Designing a minibinder against PTS glucose transporter subunit IIA

The target was subunit IIA of a PTS glucose transporter from Eubacteriales, part of the bacterial system that couples sugar uptake to phosphorylation.

Target sequence: MFFGMGKKEIVISSPVSGKVKPVSSLKDKTFSADILGPGIAVAPEGDFVEAPADGKLEQMFETGHAFGMTTADGVELLVHVGLDTVRLKGRHFKKFGKSGDSVKKGDRLIEFDENAIRGEGYDTTVVLVVLNQDRFKGVRFAEEGPIRAGDPLIWVRTK

Starting binder, 64 residues in three helices: MSKKELKEKLKALIKIFLDELKENGIKNNEDKYEILKDFSEKIDDFSEEELEEFAKKFEEVLKQ

Predicted starting complex, target first:
């Protein structure tokens, strides 16, 4: 092991199974223009969202459509299920975590009924955003295509 | 980041939280709602110093 050569990339896993796609493909400009920070999307193929890393659940939204967390390595994430889904007022969402919880990668945090949400006319794409990228050297994402919950999705390079 | 970029980021974050509070959370978070609403109405007029002070305060509010 060499001094300075062991810089780690922090790995953040996909919270859902599905298909990775760039946020630039989304119609919601808040996410597609990286206003909140660099982000990546997954078109889900399943009904559960799991914790993408060990850390602290800072804010579980009352509607259950989004949460914010800080990973054990200090990455601040927003995870948002669907586009404009706050308007569902919690319909079709079930929360398993609550604000302040310590969580481990793979813990179930949200259940959502994808078919019901689509049936009400909402895009179900799951978006992850790194909110504090300025604390790090860079952020890179998995390639487009299939991904399973728990597989690496985001790499954050430490300073 | 530039003052403009920080302002746009904060406006987007405020909107996400206000929409949540407006739809489902105000009755349990009335103080948070009023603080964020006041910020959203005034943020375009903030000086660079005020914007930075607000950004710090906003982070504290979100962690409660």
């Amino acid at each position: 092991m060499f001094f300075g050569m062991g810089k780690k990339e922090i790995v953040i896993s996909s919270p859902v199974s599905g298909k990775v796609k760039p946020v630039s493909s989304l119609k919601d400009k808040t996410f597609s223009a990286d206003i909140l920070g660099p982000g990546i999307a997954v078109a889900p193929e399943g009904d559960f969202v799991e914790a993408p890393a060990d850390g602290k659940l800072e804010q579980m939204f009352e509607t259950g459509h989004a949460f914010g967390m800080t990973t054990a390595d200090g990455v601040e994430l927003l995870v948002h299920v669907g586009l404009d889904t706050v308007r569902l007022k919690g319909r079709h969402f079930k929360k398993f975590g609550k604000s302040g919880d310590s969580v481990k990668k793979g813990d179930r945090l949200i259940e959502f009924d994808e078919n019901a949400i689509r049936g009400e006319g909402y895009d179900t794409t799951v978006v992850l955003v790194v909110l504090n990228q300025d604390r790090f050297k860079g952020v890179r994402f998995a390639e487009e295509g299939p991904i399973r919950a728990g597989d690496p999705l985001i790499w954050v390079r430490t300073k | 980041m530039s003052k403009k970029e920080l302002k746009e980021k904060l406006k987007a974050l405020i909107k996400i939280f206000l929409d949540e509070l407006k739809e489902n959370g105000i009755k349990n978070n009335e103080d948070k709602y009023e603080i964020l609403k006041d910020f959203s109405e005034k943020i375009d007029d903030f000086s660079e110093e005020e914007l930075e002070e607000f950004a710090k305060k906003f982070e504290e509010v979100l962690k409660q």

The site lay mostly on target loops, with hydrophobic Leu36 and Phe61 among polar neighbours, and the binder met it with helix 1. Binder Lys9, Ala12 and Leu13 surrounded target Leu36, while binder Ile16 and Phe17 covered target Phe61. Further along, binder Glu20 hydrogen-bonded to target Glu62 and Thr63, and binder Glu23 formed a salt bridge with target Lys89.

All structures were models, and their effects on binding were computed rather than measured. Each step introduced mutations into the template, meaning the best binder so far, and was compared with it.

1. Met1Lys/Lys9Trp left the ranking about level, and the template was kept. Lys1 gained a salt bridge and a backbone hydrogen bond with target Asp134, which methionine had only grazed. Trp9 stayed against target Leu36 and hydrogen-bonded to its backbone, replacing the lysine's bond to the backbone of target Leu131. The new contacts brought no net predicted benefit.

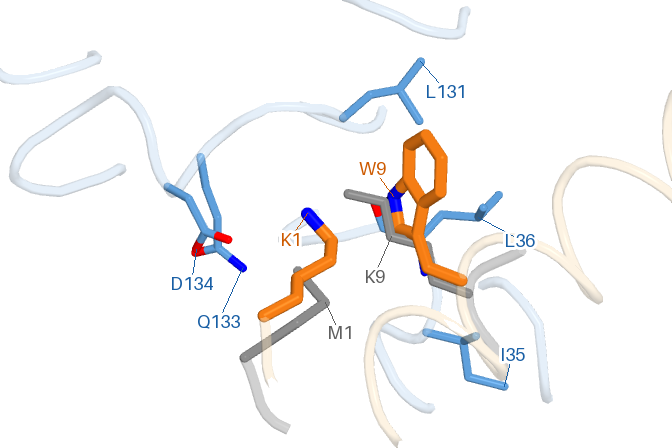
Met1Lys/Lys9Trp near target Leu36, Leu131 and Asp134, with old side chains gray, new ones orange and target residues blue. These views use one predicted model apiece and draw its polar contacts as dashes; a bond that most other predictions lack is treated as absent in the text.

2. Lys9Leu/Lys32Gly gave a large predicted loss, and the binder could not be placed reliably. A leucine side chain cannot make Lys9's hydrogen bond to target Leu131. Lys32 had no steady target contact, but glycine may have destabilized helix 2. Either mutation could have been responsible.

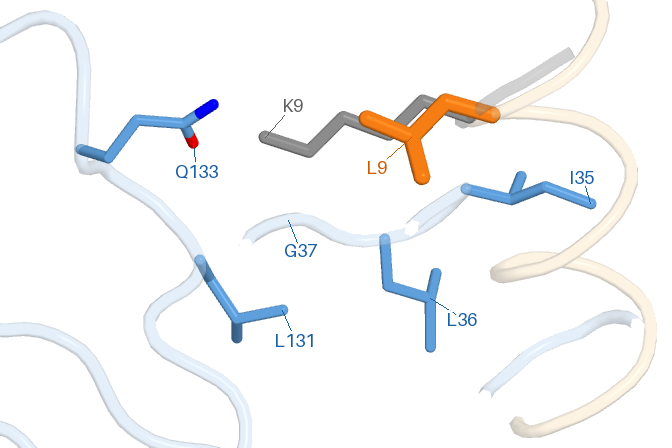
Lys9Leu, laid onto the template's pose, near target Leu36 and Leu131.

3. Glu8Leu/Glu20Ile ranked far worse, with no dependable model of the complex. Glu8 had only brushed target Ile35, whereas Glu20 had hydrogen-bonded to the target backbone at Glu62 and Thr63 and to the Thr63 side chain. Isoleucine offers no side-chain acceptor, making position 20 the likelier cause.

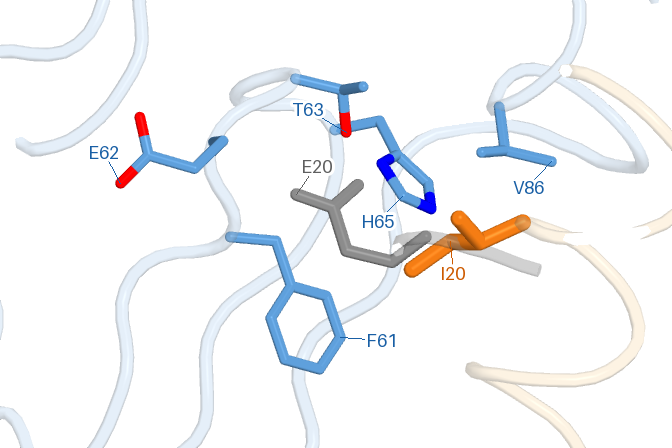
Glu20Ile beside target Phe61, Glu62 and Thr63.

4. Phe17Asn was predicted to be very harmful, leaving the binding geometry uncertain. The phenyl ring had rested against target Gln59 and Phe61. In this template, the small, polar asparagine presumably gave up that packing without enough compensation elsewhere.

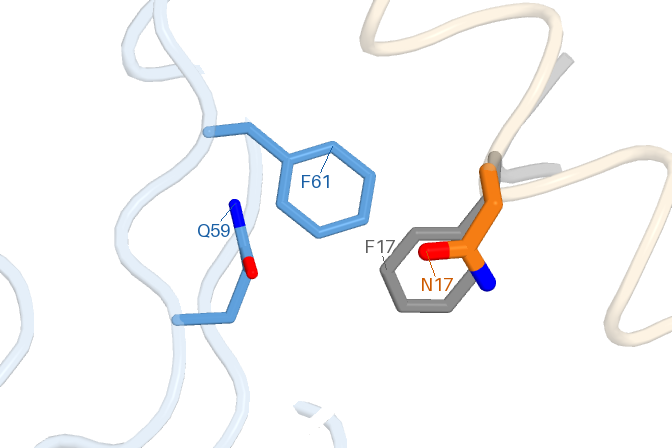
Phe17Asn, superimposed on the template's pose, with target Gln59 and Phe61.

5. With Ile16Val/Phe17Leu, the modelled interface deteriorated sharply, and no trustworthy arrangement emerged. Both original residues had contacted target Phe61, and both replacements were hydrophobic but smaller. This suggested that size and shape mattered here, although the two effects were not separated.

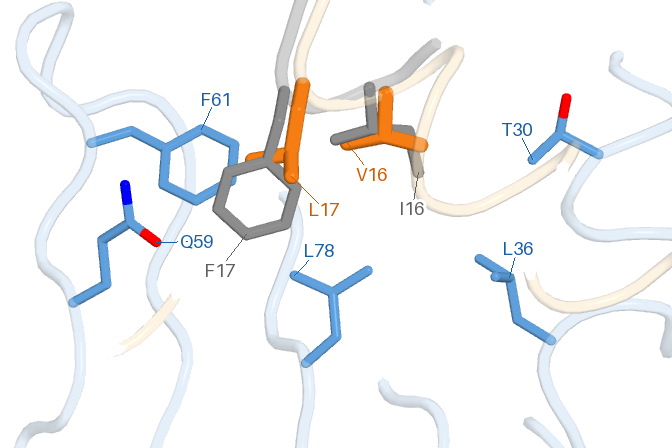
Ile16Val/Phe17Leu near target Leu36, Gln59 and Phe61.

6. Ser2Thr/Glu20Asp produced a predicted gain and became the template. Position 2 made no lasting target contact in either form. Asp20 preserved the hydrogen bonds to target Glu62 and Thr63, while part of its packing shifted from Thr63 to target His65. A carboxylate on a shorter stem may have fitted this loop more closely, though a contribution from Thr2 could not be excluded.

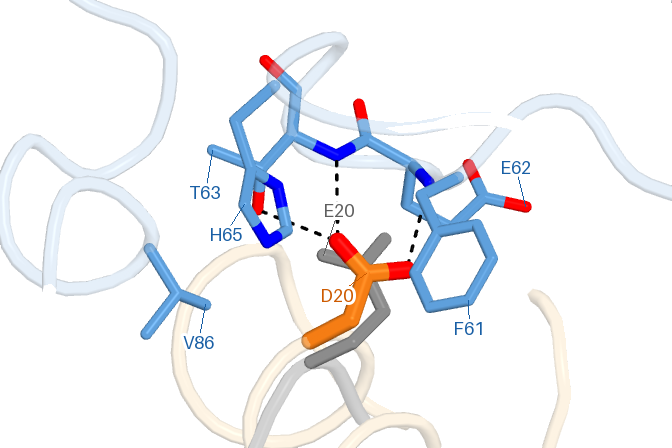
Glu20Asp among target Phe61, Glu62, Thr63 and His65.

7. Asp20Glu/Glu23Ser ranked much worse, and the binder's position was unresolved. The first mutation restored the longer acid, while the second removed a side chain that had reached target Val86 and Lys89. Since the starting design had accommodated Glu20, losing Glu23 probably added to the damage.

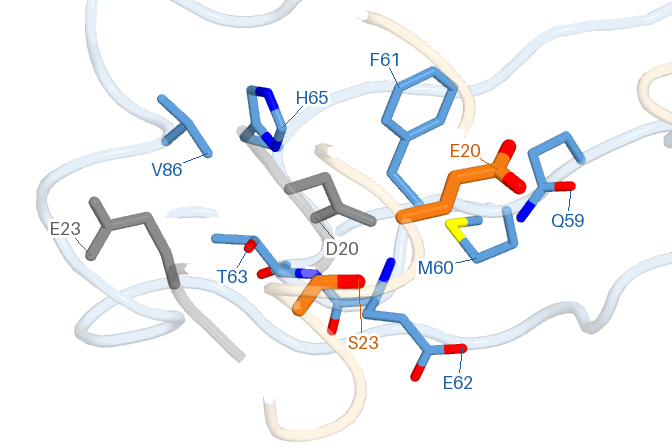
Asp20Glu/Glu23Ser, overlaid on the template's pose, near target Glu62, Thr63, His65 and Val86.

8. Leu62Gln caused a large predicted loss, with no reliable placement on the target. Binder Leu62, in helix 3, had only skimmed target Glu58 and Gln59, so its contacts did not explain the result. A polar residue here may have disturbed the binder's own helix packing.

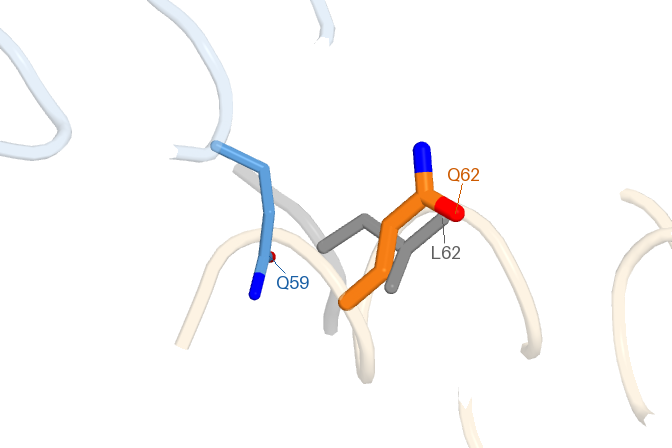
Leu62Gln beside target Gln59.

9. Leu13Phe/Phe17Trp ranked worse. Phe13 kept the leucine's contact with target Leu36 and also reached target Leu78, while Trp17 retained the contacts with target Gln59 and Phe61. One or both larger rings may have fitted awkwardly: touching more of the target did not guarantee a better prediction.

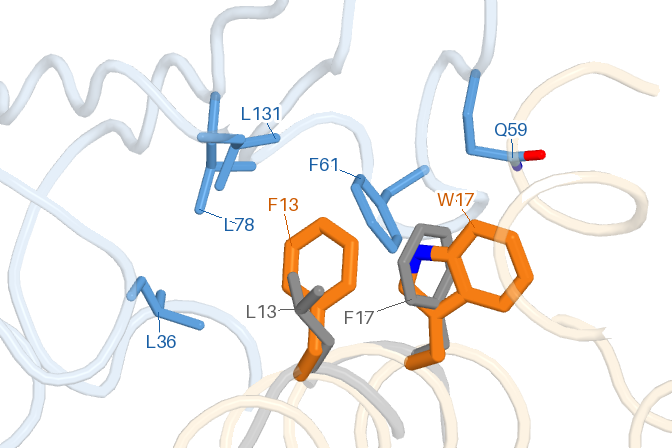
Leu13Phe/Phe17Trp with target Leu36, Gln59, Phe61 and Leu78.

10. Leu13His was predicted to be strongly harmful and yielded no convincing complex. Leu13 had made a hydrophobic contact with target Leu36. Histidine's polar ring is costly to bury without hydrogen-bond partners, and probably suited that surface poorly.

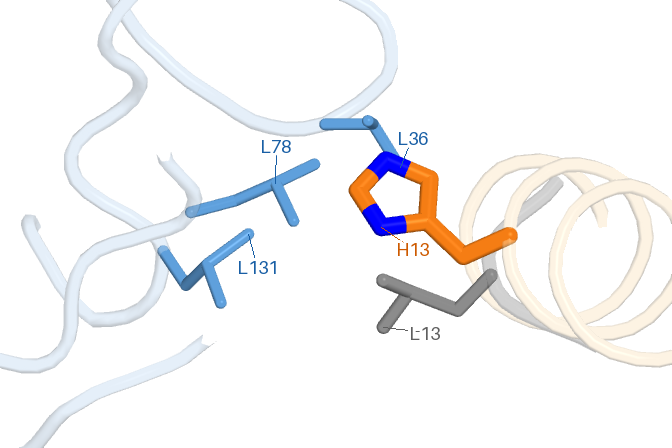
Leu13His, placed on the template's pose, near target Leu36, Leu78 and Leu131.

11. Under Glu23Pro/Leu62Glu, the modelled interface deteriorated severely and could no longer be defined. Proline removed the side chain facing target Val86 and Lys89 and may have distorted helix 1. Glutamate put a charge at binder position 62, where glutamine alone had already fared badly.

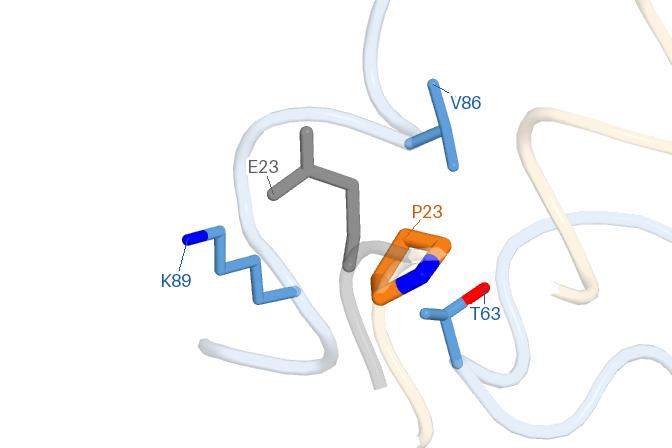
Glu23Pro near target Thr63, Val86 and Lys89.

12. Asn24Ser was predicted to be helpful and was carried into the template. Asn24 had touched target Glu62 and hydrogen-bonded to its backbone; serine kept the contact but lost the bond. The contacts alone did not explain the gain, though a smaller residue may have sat more easily against the loop.

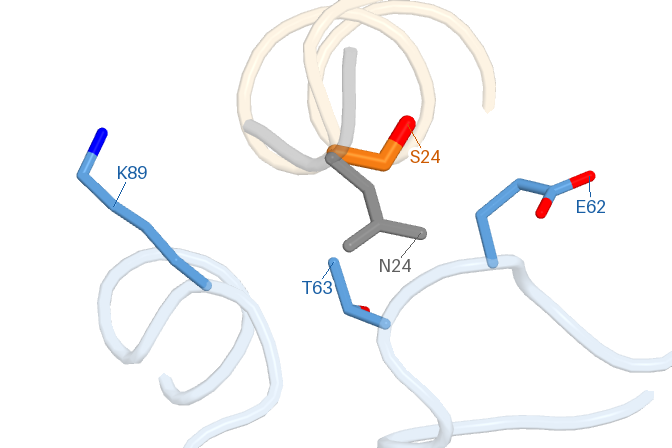
Asn24Ser beside target Glu62, Thr63 and Lys89.

13. Leu21Phe/Ser24Asn brought a predicted loss. Phe21 lost the leucine's faint contact with target Glu62, while Asn24 recovered its bond to that residue's backbone. Elsewhere, binder Lys63 met target Glu58 and formed a salt bridge with target Glu76. The result agreed with a preference for Ser24, although Phe21 may also have carried a cost.

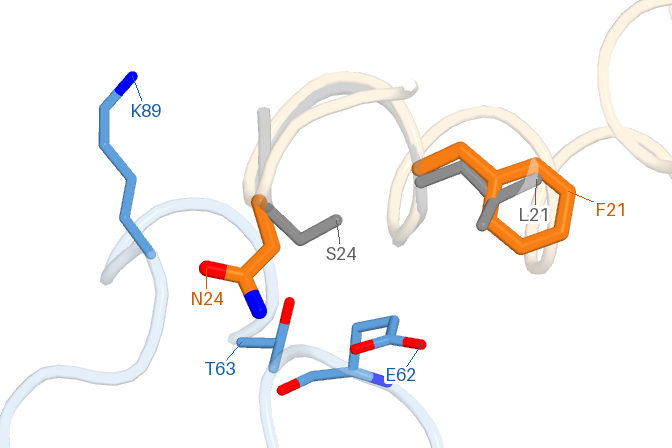
Leu21Phe/Ser24Asn with target Glu62, Thr63 and Lys89.

14. With Ser47Asn/Leu62Val, the modelled interface improved, and both mutations entered the template. Binder loop position 47 had no steady target contact before or after, and Val62 only lightly touched target Glu58 and Gln59. However, binder Lys32 gained a hydrogen bond to target Gln59, and binder Lys63 a salt bridge with target Glu76. The benefit may therefore have been indirect, and neither mutation could be credited alone.

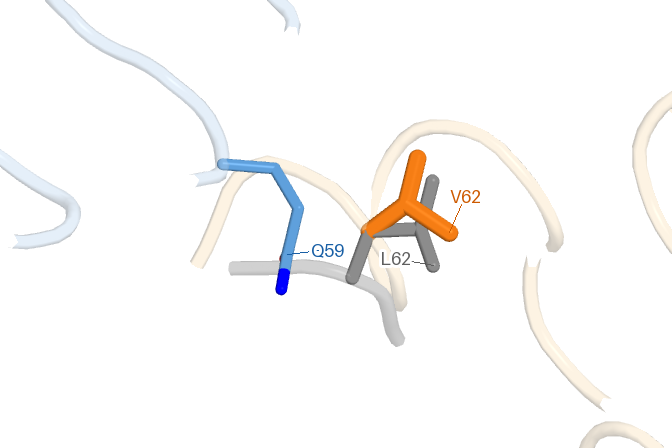
Leu62Val next to target Gln59.

15. Lys9Gln/Phe17Asn ranked far below the template, without a credible docking arrangement. The pair altered two parts of the interface at once: Lys9 had engaged target Leu36 and Leu131, and Phe17 target Gln59 and Phe61. Weakening both may have left helix 1 poorly anchored.

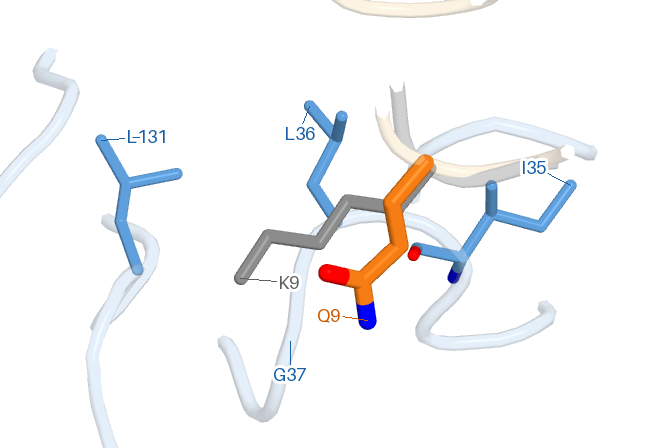
Lys9Gln, laid onto the template's pose, near target Ile35, Leu36 and Leu131.

16. Lys9Gln/Ile26Lys led to a heavy predicted loss and an uncertain binding mode. Ile26, in a binder loop, had made no consistent target contact. Suspicion thus fell on replacing Lys9 beside target Leu36 and Leu131, although an effect of Lys26 on the fold remained possible.

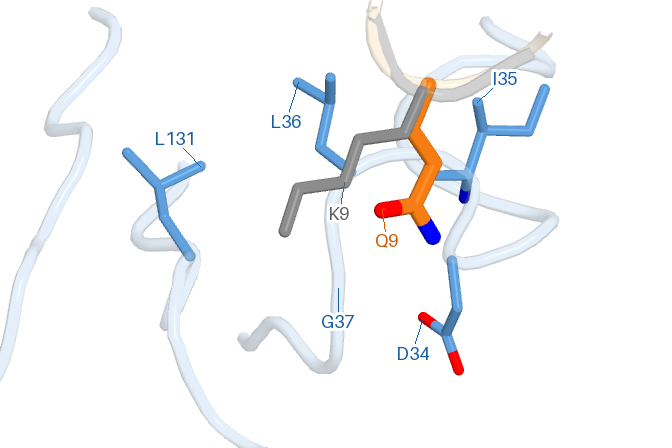
Lys9Gln, overlaid on the template's pose, with target Asp34, Leu36 and Leu131.

17. Lys9Gln/Glu23Gly was predicted to be highly harmful. Gln9 still contacted target Leu36 and hydrogen-bonded to the backbones of target Leu36 and Leu131. Gly23, however, lost the glutamate's packing against target Val86 and Arg87 and its salt bridge with target Lys89. Binder Ile16 gained contact with target Leu36, while binder Lys32 lost its bond to target Gln59. The contacts pointed towards position 23, but did not clear Gln9.

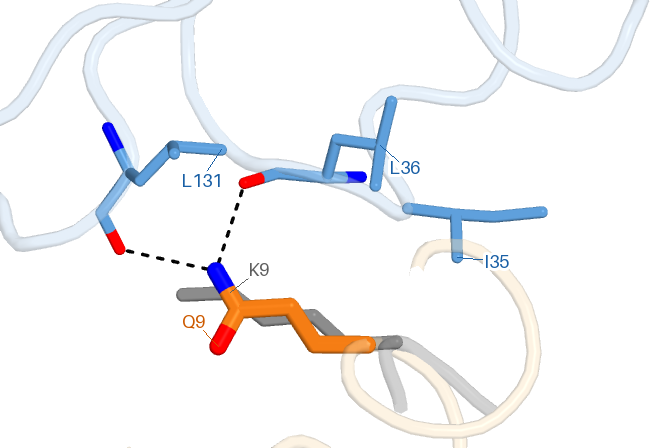
Lys9Gln beside target Ile35, Leu36 and Leu131.

18. Glu23Gly/Tyr33Glu ranked far worse, and the model found no clear position for the binder. Glycine again removed the acid facing target Lys89 and may have loosened helix 1. Tyr33 had no stable target contact, so any harm from its replacement probably arose within the binder.

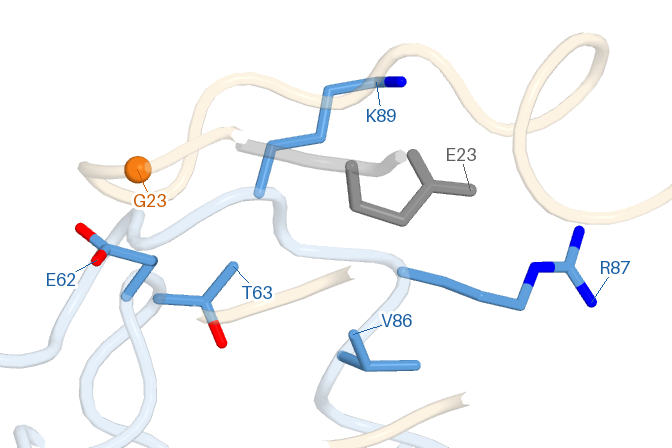
Glu23Gly, superimposed on the template's pose, near target Val86, Arg87 and Lys89.

19. Phe17Asn/Ile26Lys was predicted to be harmless but no improvement, so the template stayed. Asn17 touched target Phe61 and hydrogen-bonded to target Gln59, which lost its bond to binder Lys32. Lys26 newly reached target Glu62. Given steps 4 and 15, asparagine's effect appeared to depend on context, with Lys26 or the mutations already adopted perhaps compensating for the missing ring.

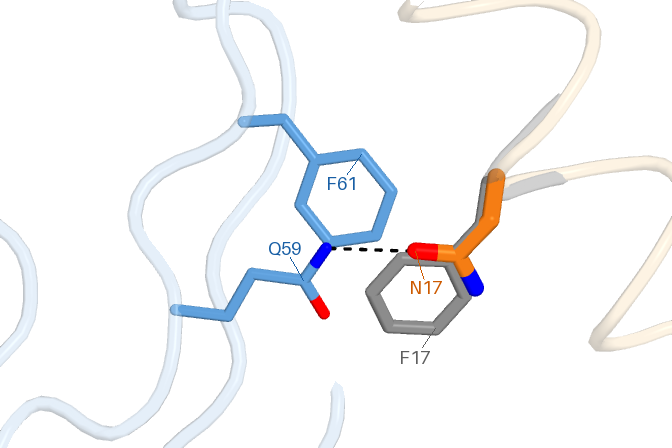
Phe17Asn beside target Gln59 and Phe61.

The best design was the template from step 14, carrying Ser2Thr/Glu20Asp/Asn24Ser/Ser47Asn/Leu62Val. It ranked far better than the start, and its interface was predicted with confidence.

Final sequence: MTKKELKEKLKALIKIFLDDLKESGIKNNEDKYEILKDFSEKIDDFNEEELEEFAKKFEEVVKQ

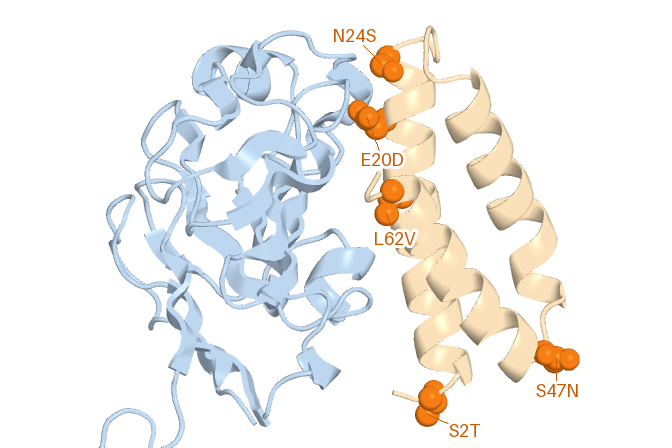
The final complex, with the target pale blue, the binder pale orange and side chains that differ from the start as orange spheres.

Against this target, the predictions favored an interface carried by helix 1, with hydrophobic residues followed by acidic ones. Binder Ala12 and Leu13 covered target Leu36, and binder Ile16 and Phe17 covered target Phe61, with binder Lys9 bonding to the backbone of target Leu131. Binder position 20 did best with a short acid for the loop at target Glu62 and Thr63, position 23 with glutamate facing target Lys89, and position 24 with a small serine. At the margin, the models preferred a nonpolar residue at binder position 62, while binder Lys32 and Lys63 reached target Gln59 and Glu76.

The predictions disfavored histidine at binder position 13, polar residues at 62, and shrinking 16 and 17 or enlarging 13 and 17 together. Every variant lacking the acid at 20 or 23 ranked far worse, as did those with leucine or glutamine at 9, though each carried a second mutation. Binder Trp9 and Asn17 were each tolerated in one combination, without a predicted gain.